Side-chain swaps in a minibinder against a DUF4126 domain-containing protein

The target is a DUF4126 domain-containing protein from Chloroflexales.

Target sequence: MSAQDIKEGIQYALAFATAGAGTSFSIKAFIPLPAIDAVPQALIIKTMTHQIGQVYGYSNLKGLTAFAGILTGSGSGMKVASELASGLPIAGAGANAATSFALHMTTGISLIIVFELIQQQVITAEYIRNTTTSDITFLLGLASQILADVLRGNDGVEATLAAVAKFKVPSTISA

Starting minibinder sequence: MKKKELKELKKSQKSYNKIFPFAKKLLTRFEKKNGIDSSEAIKIAEKFYNIDNKKFSKILKKLEK

Predicted complex (target, then binder):
Amino acid sequence: MSAQDIKEGIQYALAFATAGAGTSFSIKAFIPLPAIDAVPQALIIKTMTHQIGQVYGYSNLKGLTAFAGILTGSGSGMKVASELASGLPIAGAGANAATSFALHMTTGISLIIVFELIQQQVITAEYIRNTTTSDITFLLGLASQILADVLRGNDGVEATLAAVAKFKVPSTISA
Amino acid sequence: MKKKELKELKKSQKSYNKIFPFAKKLLTRFEKKNGIDSSEAIKIAEKFYNIDNKKFSKILKKLEK
């Protein structure tokens, strides 16, 4: 049932975003320390992707880890994460850790949206290997709205299903 | 400068230490509301958090020499 899968996926996203807040040291623009050796962001992304993938049975989709890396490393992802981080209820929190938390959350939620779309046969797994910049920007925008819903205390199910319904392949219904 | 680097590292550690309790609280609230066991997710988060704090402590010792 999609509701259970969405809840479990969001739970894993929250756990790995907690860990992802620590990878702010991997972003050299924030911490210019030559000797710092934080937990690699790639390890967190790979592990998160695998765990959420196991919820849906999609851990072995080809290109999945690379896709998650694109989501996390995109300029659109950083912009969305920065905007969300400014709204977190943590007085005096440094932008680096809060931004990294939001970045990993939106990456994880984007995976959930894609897995729901695959499960509902709206897209195929080939989407993962053929994404455009517009696809990434749109997906991250939807994921940010779902994260905002979760931060307000909701389970994210209705918000995720609404986002899935908004994700459309261009079609000509009327001429 | 080394003094400037130490200041930025301490600032980053302070920021991380504030976000981690918030994130763990959010995980716990999510589990309680939705009836989902978060123990494995919490273990994963604590593993990565402890690794990061260990690296912070090691770097701080080197800079304070």

All structures and binding outcomes described here are computed predictions, and none is an experimental measurement.

The first candidate, K11E in the binder's first helix, leaves predicted binding about the same. The swap reverses a charge, but the binder cannot be placed reliably on the target with either residue, so no contact explains the result. The starting design remains the current lead.

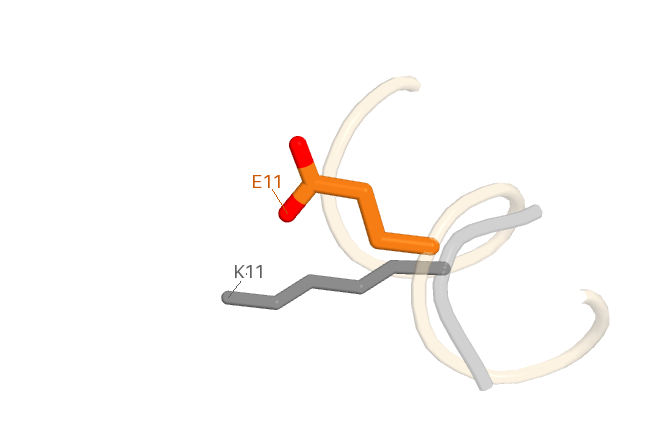
Close-up of K11E, with the old side chain gray and the new one orange; target residues, blue in these views, are too distant to be drawn. Here and below, any dashes link polar atoms that lie close in one sampled model; the text counts only contacts that most of the models share.

F48I, in the second helix, ranks level with the current lead and is not kept. A branched aliphatic group replaces an aromatic ring, preserving hydrophobic character, and the binding mode stays uncertain.

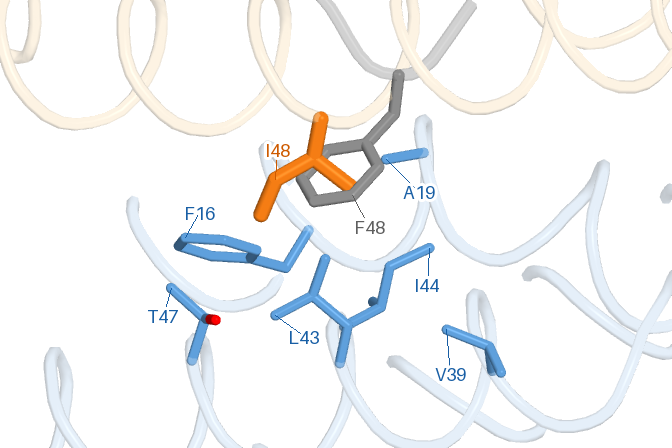
F48I with target residues Phe16, Ala19, Val39, Leu43, Ile44 and Thr47.

With E8Q, in the first helix, computed binding hardly moves. Glutamine removes a negative charge while keeping a similar size, but no dependable arrangement of the complex emerges, and the swap is dropped.

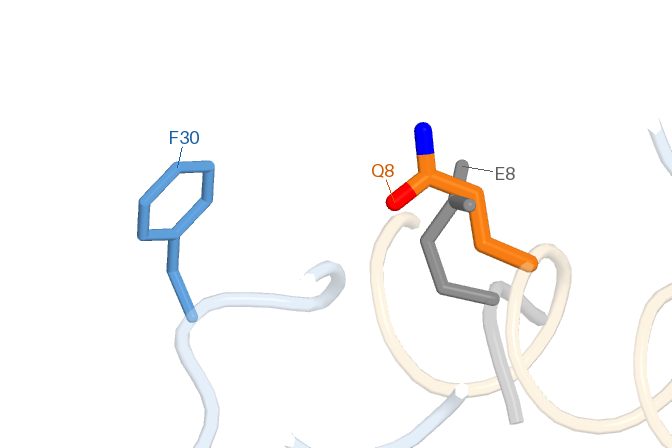
E8Q beside target Phe30.

L26Y, also in the first helix, is predicted to impair binding and is discarded. Tyrosine is bulkier and more polar than leucine and may be harder to accommodate, although neither complex is defined well enough to show a cause.

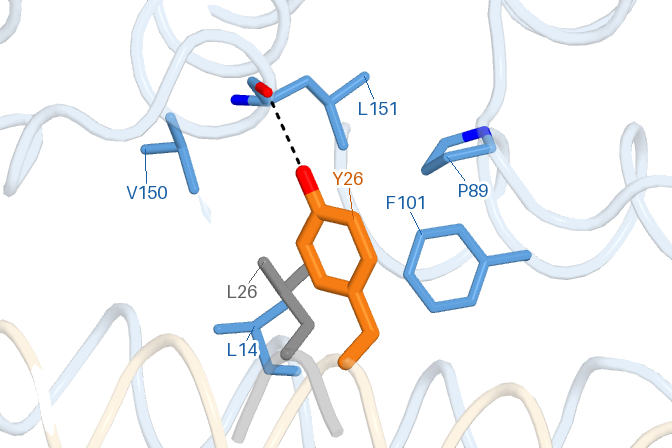
L26Y with target residues Leu14, Pro89, Phe101, Val150 and Leu151.

K24H makes no appreciable difference to the prediction. A shorter, mostly neutral ring replaces a flexible cation in the first helix, the binder's placement is still unresolved, and the lysine stays.

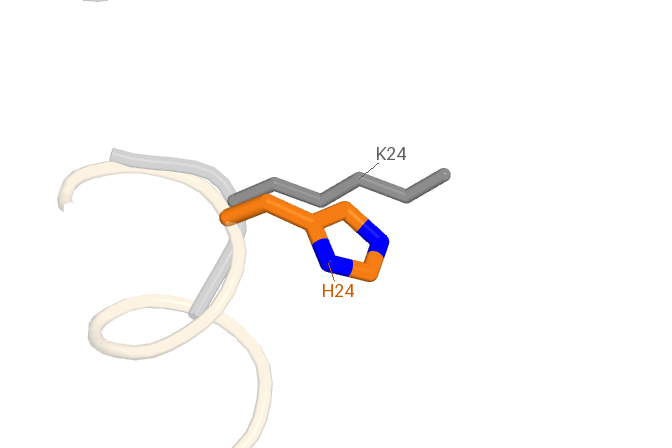
K24H, with no target residue near enough to appear.

The I59A candidate comes out even with the current lead and is set aside. It trims a hydrophobic side chain in the second helix to a methyl group, with no trustworthy contacts to compare.

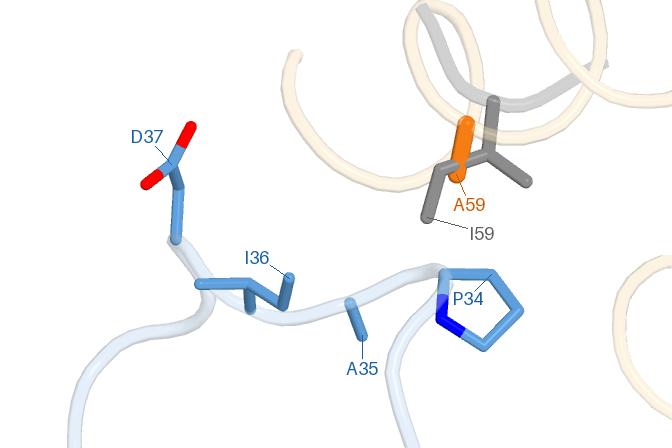
I59A with target residues Pro34, Ala35, Ile36 and Asp37.

Computed binding is essentially unchanged by K55R, which is not adopted. This second-helix swap conserves positive charge and leaves the docking geometry in doubt.

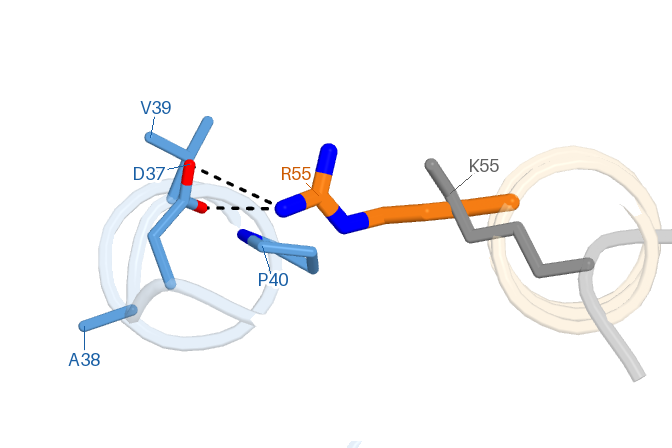
K55R with target residues Asp37, Ala38, Val39 and Pro40.

I36Y, in the loop between the binder's helices, ranks worse and is rejected. A large phenolic ring may suit the turn less well than isoleucine, but there is no reliable interface against which to check that inference.

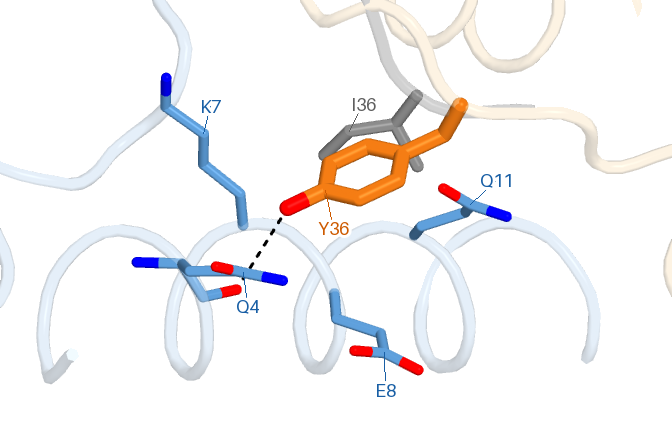
I36Y with target residues Gln4, Lys7, Glu8 and Gln11.

The double swap I19K/K33Q comes out behind in the prediction. Within the first helix, it puts a charge at a hydrophobic position and removes one near the helix end. The binding mode remains unsettled and neither swap is tested alone, so the loss cannot be assigned. The starting design is still the current lead.

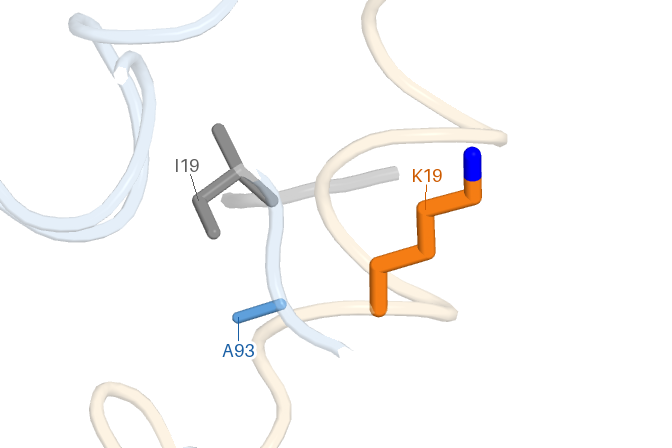
I19K near target Ala93, with the old binder superimposed on the new pose.

A41P is predicted to improve binding. The binder, previously without a dependable placement, now takes a defined one, with Pro41 resting against target Gln11 and Tyr12. This position lies near the start of the second helix, where proline is often tolerated. Its ring may steady the backbone coming out of the loop while offering a compact nonpolar surface to the target tyrosine. This candidate becomes the current lead.

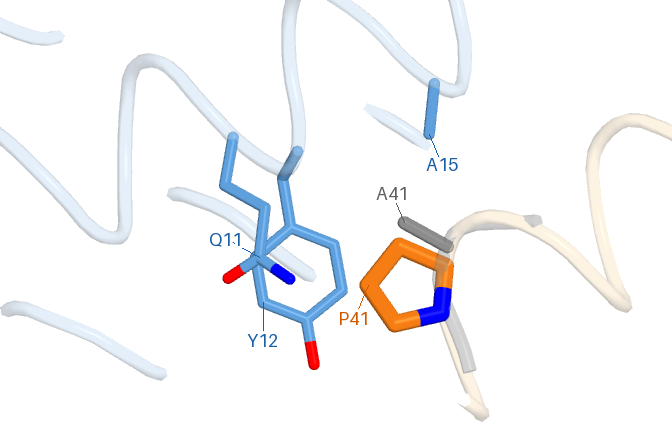
A41P with target residues Gln11, Tyr12 and Ala15.

Computed binding goes up when F48Y is added. In the second helix, binder Phe48 touches target Ala19, Val39 and Ile44, whereas Tyr48 keeps Ala19 and Val39 and exchanges Ile44 for Phe16. Elsewhere, binder Glu8, Leu9 and Ser15 gain contacts with target Phe30, Ile31 and Ala93, respectively, while binder Phe30 leaves target Leu14. Tyrosine preserves an aromatic ring against this hydrophobic patch. No hydrogen bond to the target appears for its hydroxyl, so the benefit may come from a shift in how the binder sits. The current lead now carries A41P/F48Y.

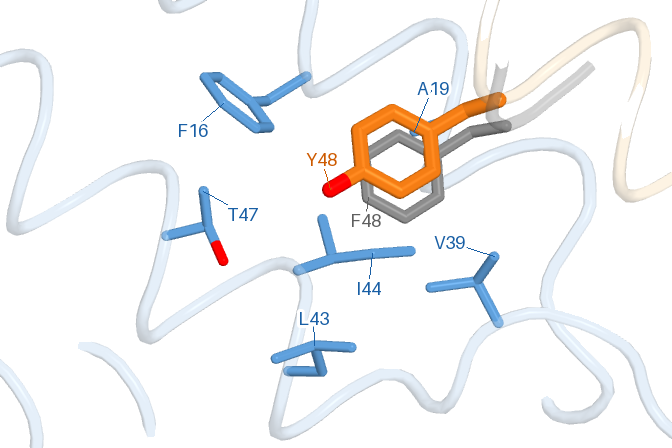
F48Y among target residues Phe16, Ala19, Val39, Leu43, Ile44 and Thr47.

F22M/I59M is predicted to diminish binding. Binder Phe22, in the first helix, fits against a hydrophobic cluster of target Pro89, Ile90, Phe101 and Leu151, of which Met22 reaches only Ile90. In the second helix, Met59 meets target Ile36 just as isoleucine does. Binder Leu27 gains target Ala15, and binder Phe30 gains target Leu14 and Val150, but the contacts just acquired by binder Glu8, Leu9 and Ser15 disappear. Losing the broad ring at position 22 is a plausible cause, though the paired swaps cannot be separated. Neither is retained.

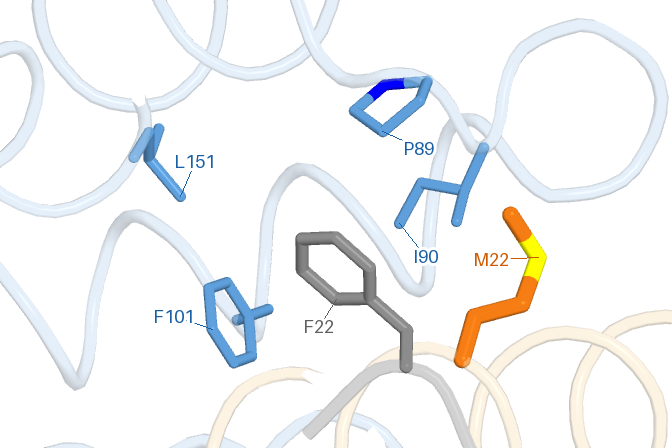
F22M with target residues Pro89, Ile90, Phe101 and Leu151.

With F20P, computed binding goes down sharply. Binder Phe20 lies against target Thr18, whereas the proline candidate no longer has a well-defined position on the target. Proline lacks the amide hydrogen that sustains a helix, and here it falls inside the first helix, directly before the binder's own Pro21. Distortion of that helix probably compounds the loss of the aromatic contact. The current lead is unchanged.

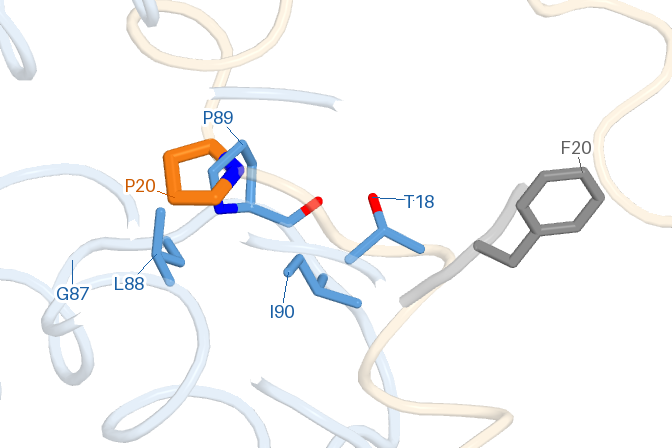
F20P superimposed on the earlier design's pose, with target Thr18, Gly87, Leu88, Pro89 and Ile90.

I44T ranks far worse than the current lead. From the second helix, binder Ile44 nestles against target Tyr12, Ala15 and Phe16; with threonine, the binding mode becomes uncertain. Both side chains are beta-branched, but threonine is smaller and bears a hydroxyl, which suggests that this largely nonpolar face of the target needs fuller hydrophobic coverage. The isoleucine stays.

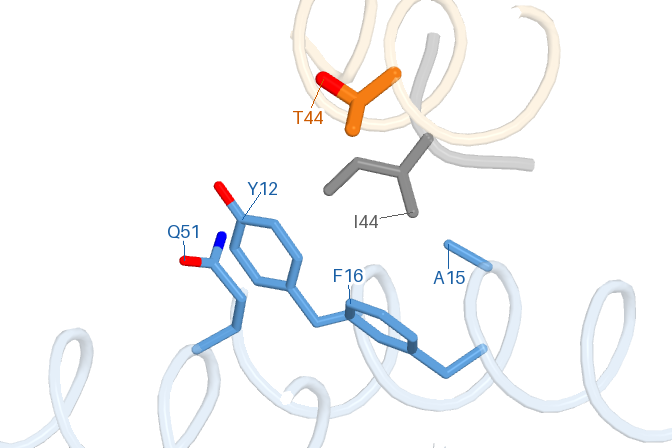
I44T overlaid on the earlier design's pose, with target Tyr12, Ala15, Phe16 and Gln51.

The L9W candidate falls far behind in the prediction and is discarded. Binder Leu9, early in the first helix, contacts target Ile27 and Ile31, while the tryptophan version cannot be docked with confidence. Both residues are hydrophobic, so shape is the likelier problem: a rigid indole may not fit where leucine does.

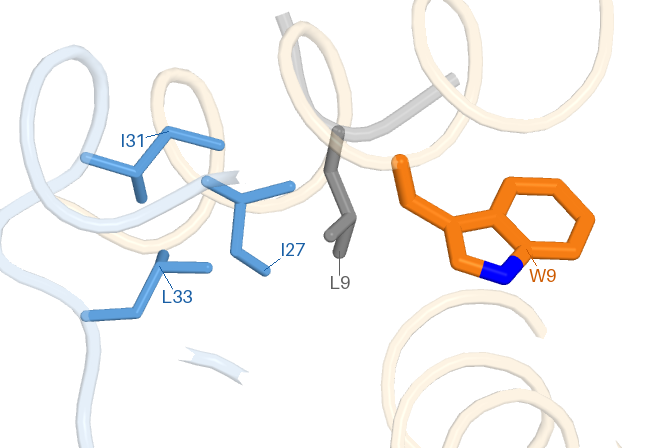
L9W placed on the earlier design's pose, with target Ile27, Ile31 and Leu33.

S12F/I59V is predicted to boost binding greatly. In the first helix, binder Ser12 touches only target Ile27, whereas Phe12 spreads across target Ser26, Ile27, Ile31, Asn96 and Ala97. In the second helix, Val59 preserves the contact with target Ile36. Binder Ser15 gains a hydrogen bond to the backbone of target Ala97, and binder Tyr16 gains one to the backbone of target Thr18 while also leaning on Ala97. Binder Glu8, Ser15 and Ile19 give up contacts with target Phe30, Ala93 and Ala21, respectively.

The phenyl ring plausibly fills space that serine leaves empty, bridging two stretches of the target and seating its neighbours for hydrogen bonding. The contacts thus point toward position 12, but no candidate isolates either swap, and the gain belongs to the pair. Both join A41P/F48Y in the current lead.

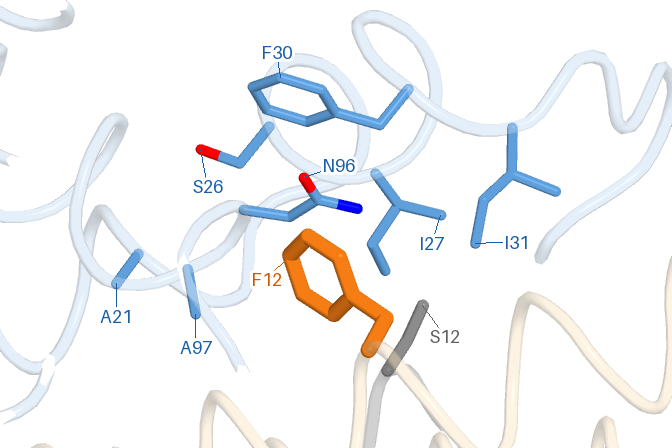
S12F with target residues Ala21, Ser26, Ile27, Phe30, Ile31, Asn96 and Ala97.

Y16L/L27R, a pair of first-helix swaps, is predicted to impair binding severely. Binder Tyr16 covers target Ala21, Gly22 and Ala97 and hydrogen-bonds to the backbone of Thr18; Leu16 retains only Gly22. Binder Leu27 touches target Gln11 and Leu14, while Arg27 touches Leu14 and Ala15 and forms its own hydrogen bond to Thr18. Elsewhere, binder Ile19 trades target Thr18 for Ala98, binder Ala23 and Phe30 gain target Thr18 and Leu14, and binder Phe22 and Glu40 lose target Phe101 and Tyr12, each respectively. Leucine can reproduce neither tyrosine's flat fit over small residues nor its hydrogen bond, and arginine brings a charge into fairly nonpolar surroundings. Either swap or both could explain the drop, and neither is carried forward.

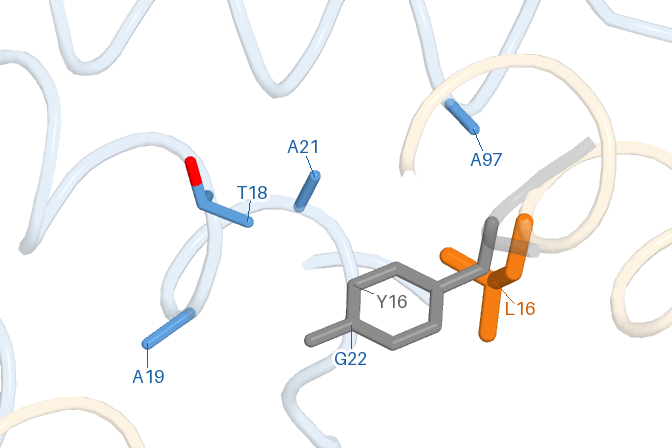
Y16L with target residues Thr18, Ala19, Ala21, Gly22 and Ala97.

K18Y, in the first helix, ranks about the same as the current lead. Lysine and tyrosine both lie against target Ile90, suggesting that lysine's aliphatic stem already supplies what this contact needs. Binder Ile19 gains target Ala98 and binder Tyr48 gains target Val39, without a clear predicted benefit. The swap is not kept.

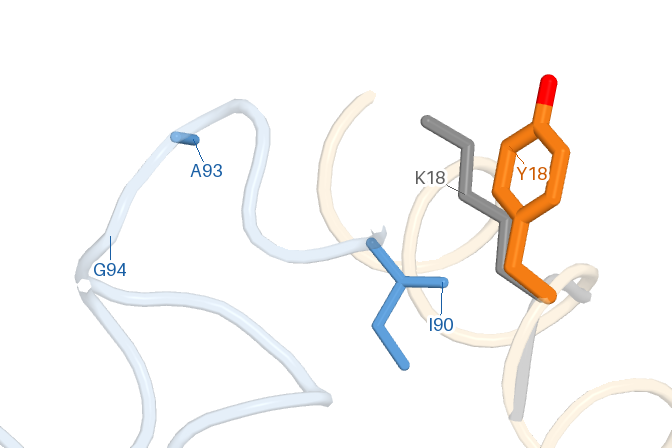
K18Y with target residues Ile90, Ala93 and Gly94.

The best design overall is S12F/A41P/F48Y/I59V, which ranks far better than the starting design and has a confidently modelled interface.

Final minibinder sequence: MKKKELKELKKFQKSYNKIFPFAKKLLTRFEKKNGIDSSEPIKIAEKYYNIDNKKFSKVLKKLEK

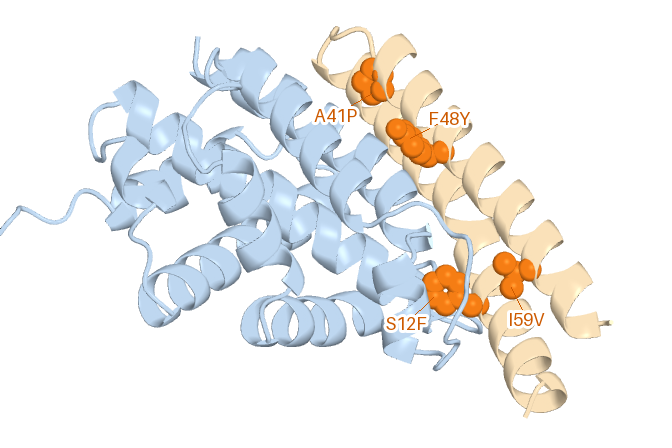
The whole final complex, with the target pale blue, the binder pale orange and the side chains changed by S12F/A41P/F48Y/I59V as orange spheres.

The predictions favor a binder that presents aromatic and aliphatic side chains from both helices to the target's largely nonpolar surface. On the first helix, they favor a phenyl ring at position 12 between target Ile27 and Ala97, a tyrosine at 16 reaching the backbone of target Thr18, and a phenylalanine at 22 against target Pro89, Ile90, Phe101 and Leu151. These preferences, like that for leucine at 27, are inferred from paired swaps. Single swaps support leucine at 9 beside target Ile31 and, on the second helix, proline at 41 against target Gln11 and Tyr12, isoleucine at 44 against target Tyr12, Ala15 and Phe16, and tyrosine at 48 against target Ala19 and Ile44.

In the final model, binder Val59 adds an aliphatic contact with target Ile36, and polar interactions supplement the packing. Binder Ser15 hydrogen-bonds to the target backbone at Gly94 and Ala97, binder Lys33 to the backbone of target Gly153, binder Asn34 to target Lys7, and the backbone of binder Ile36 to target Gln11. Binder Lys55 forms a salt bridge with target Asp37. The individual worth of these contacts is not established.

The predictions most strongly disfavor proline at binder position 20, threonine at 44, tryptophan at 9 and the Y16L/L27R pair, and they also disfavor F22M/I59M. L26Y, I36Y and I19K/K33Q rank worse too, although they are assessed only on a binder of uncertain placement. Overall, computed binding favors an undistorted first helix and hydrophobic side chains matched in size and shape to their sites, and added bulk alone is not expected to help.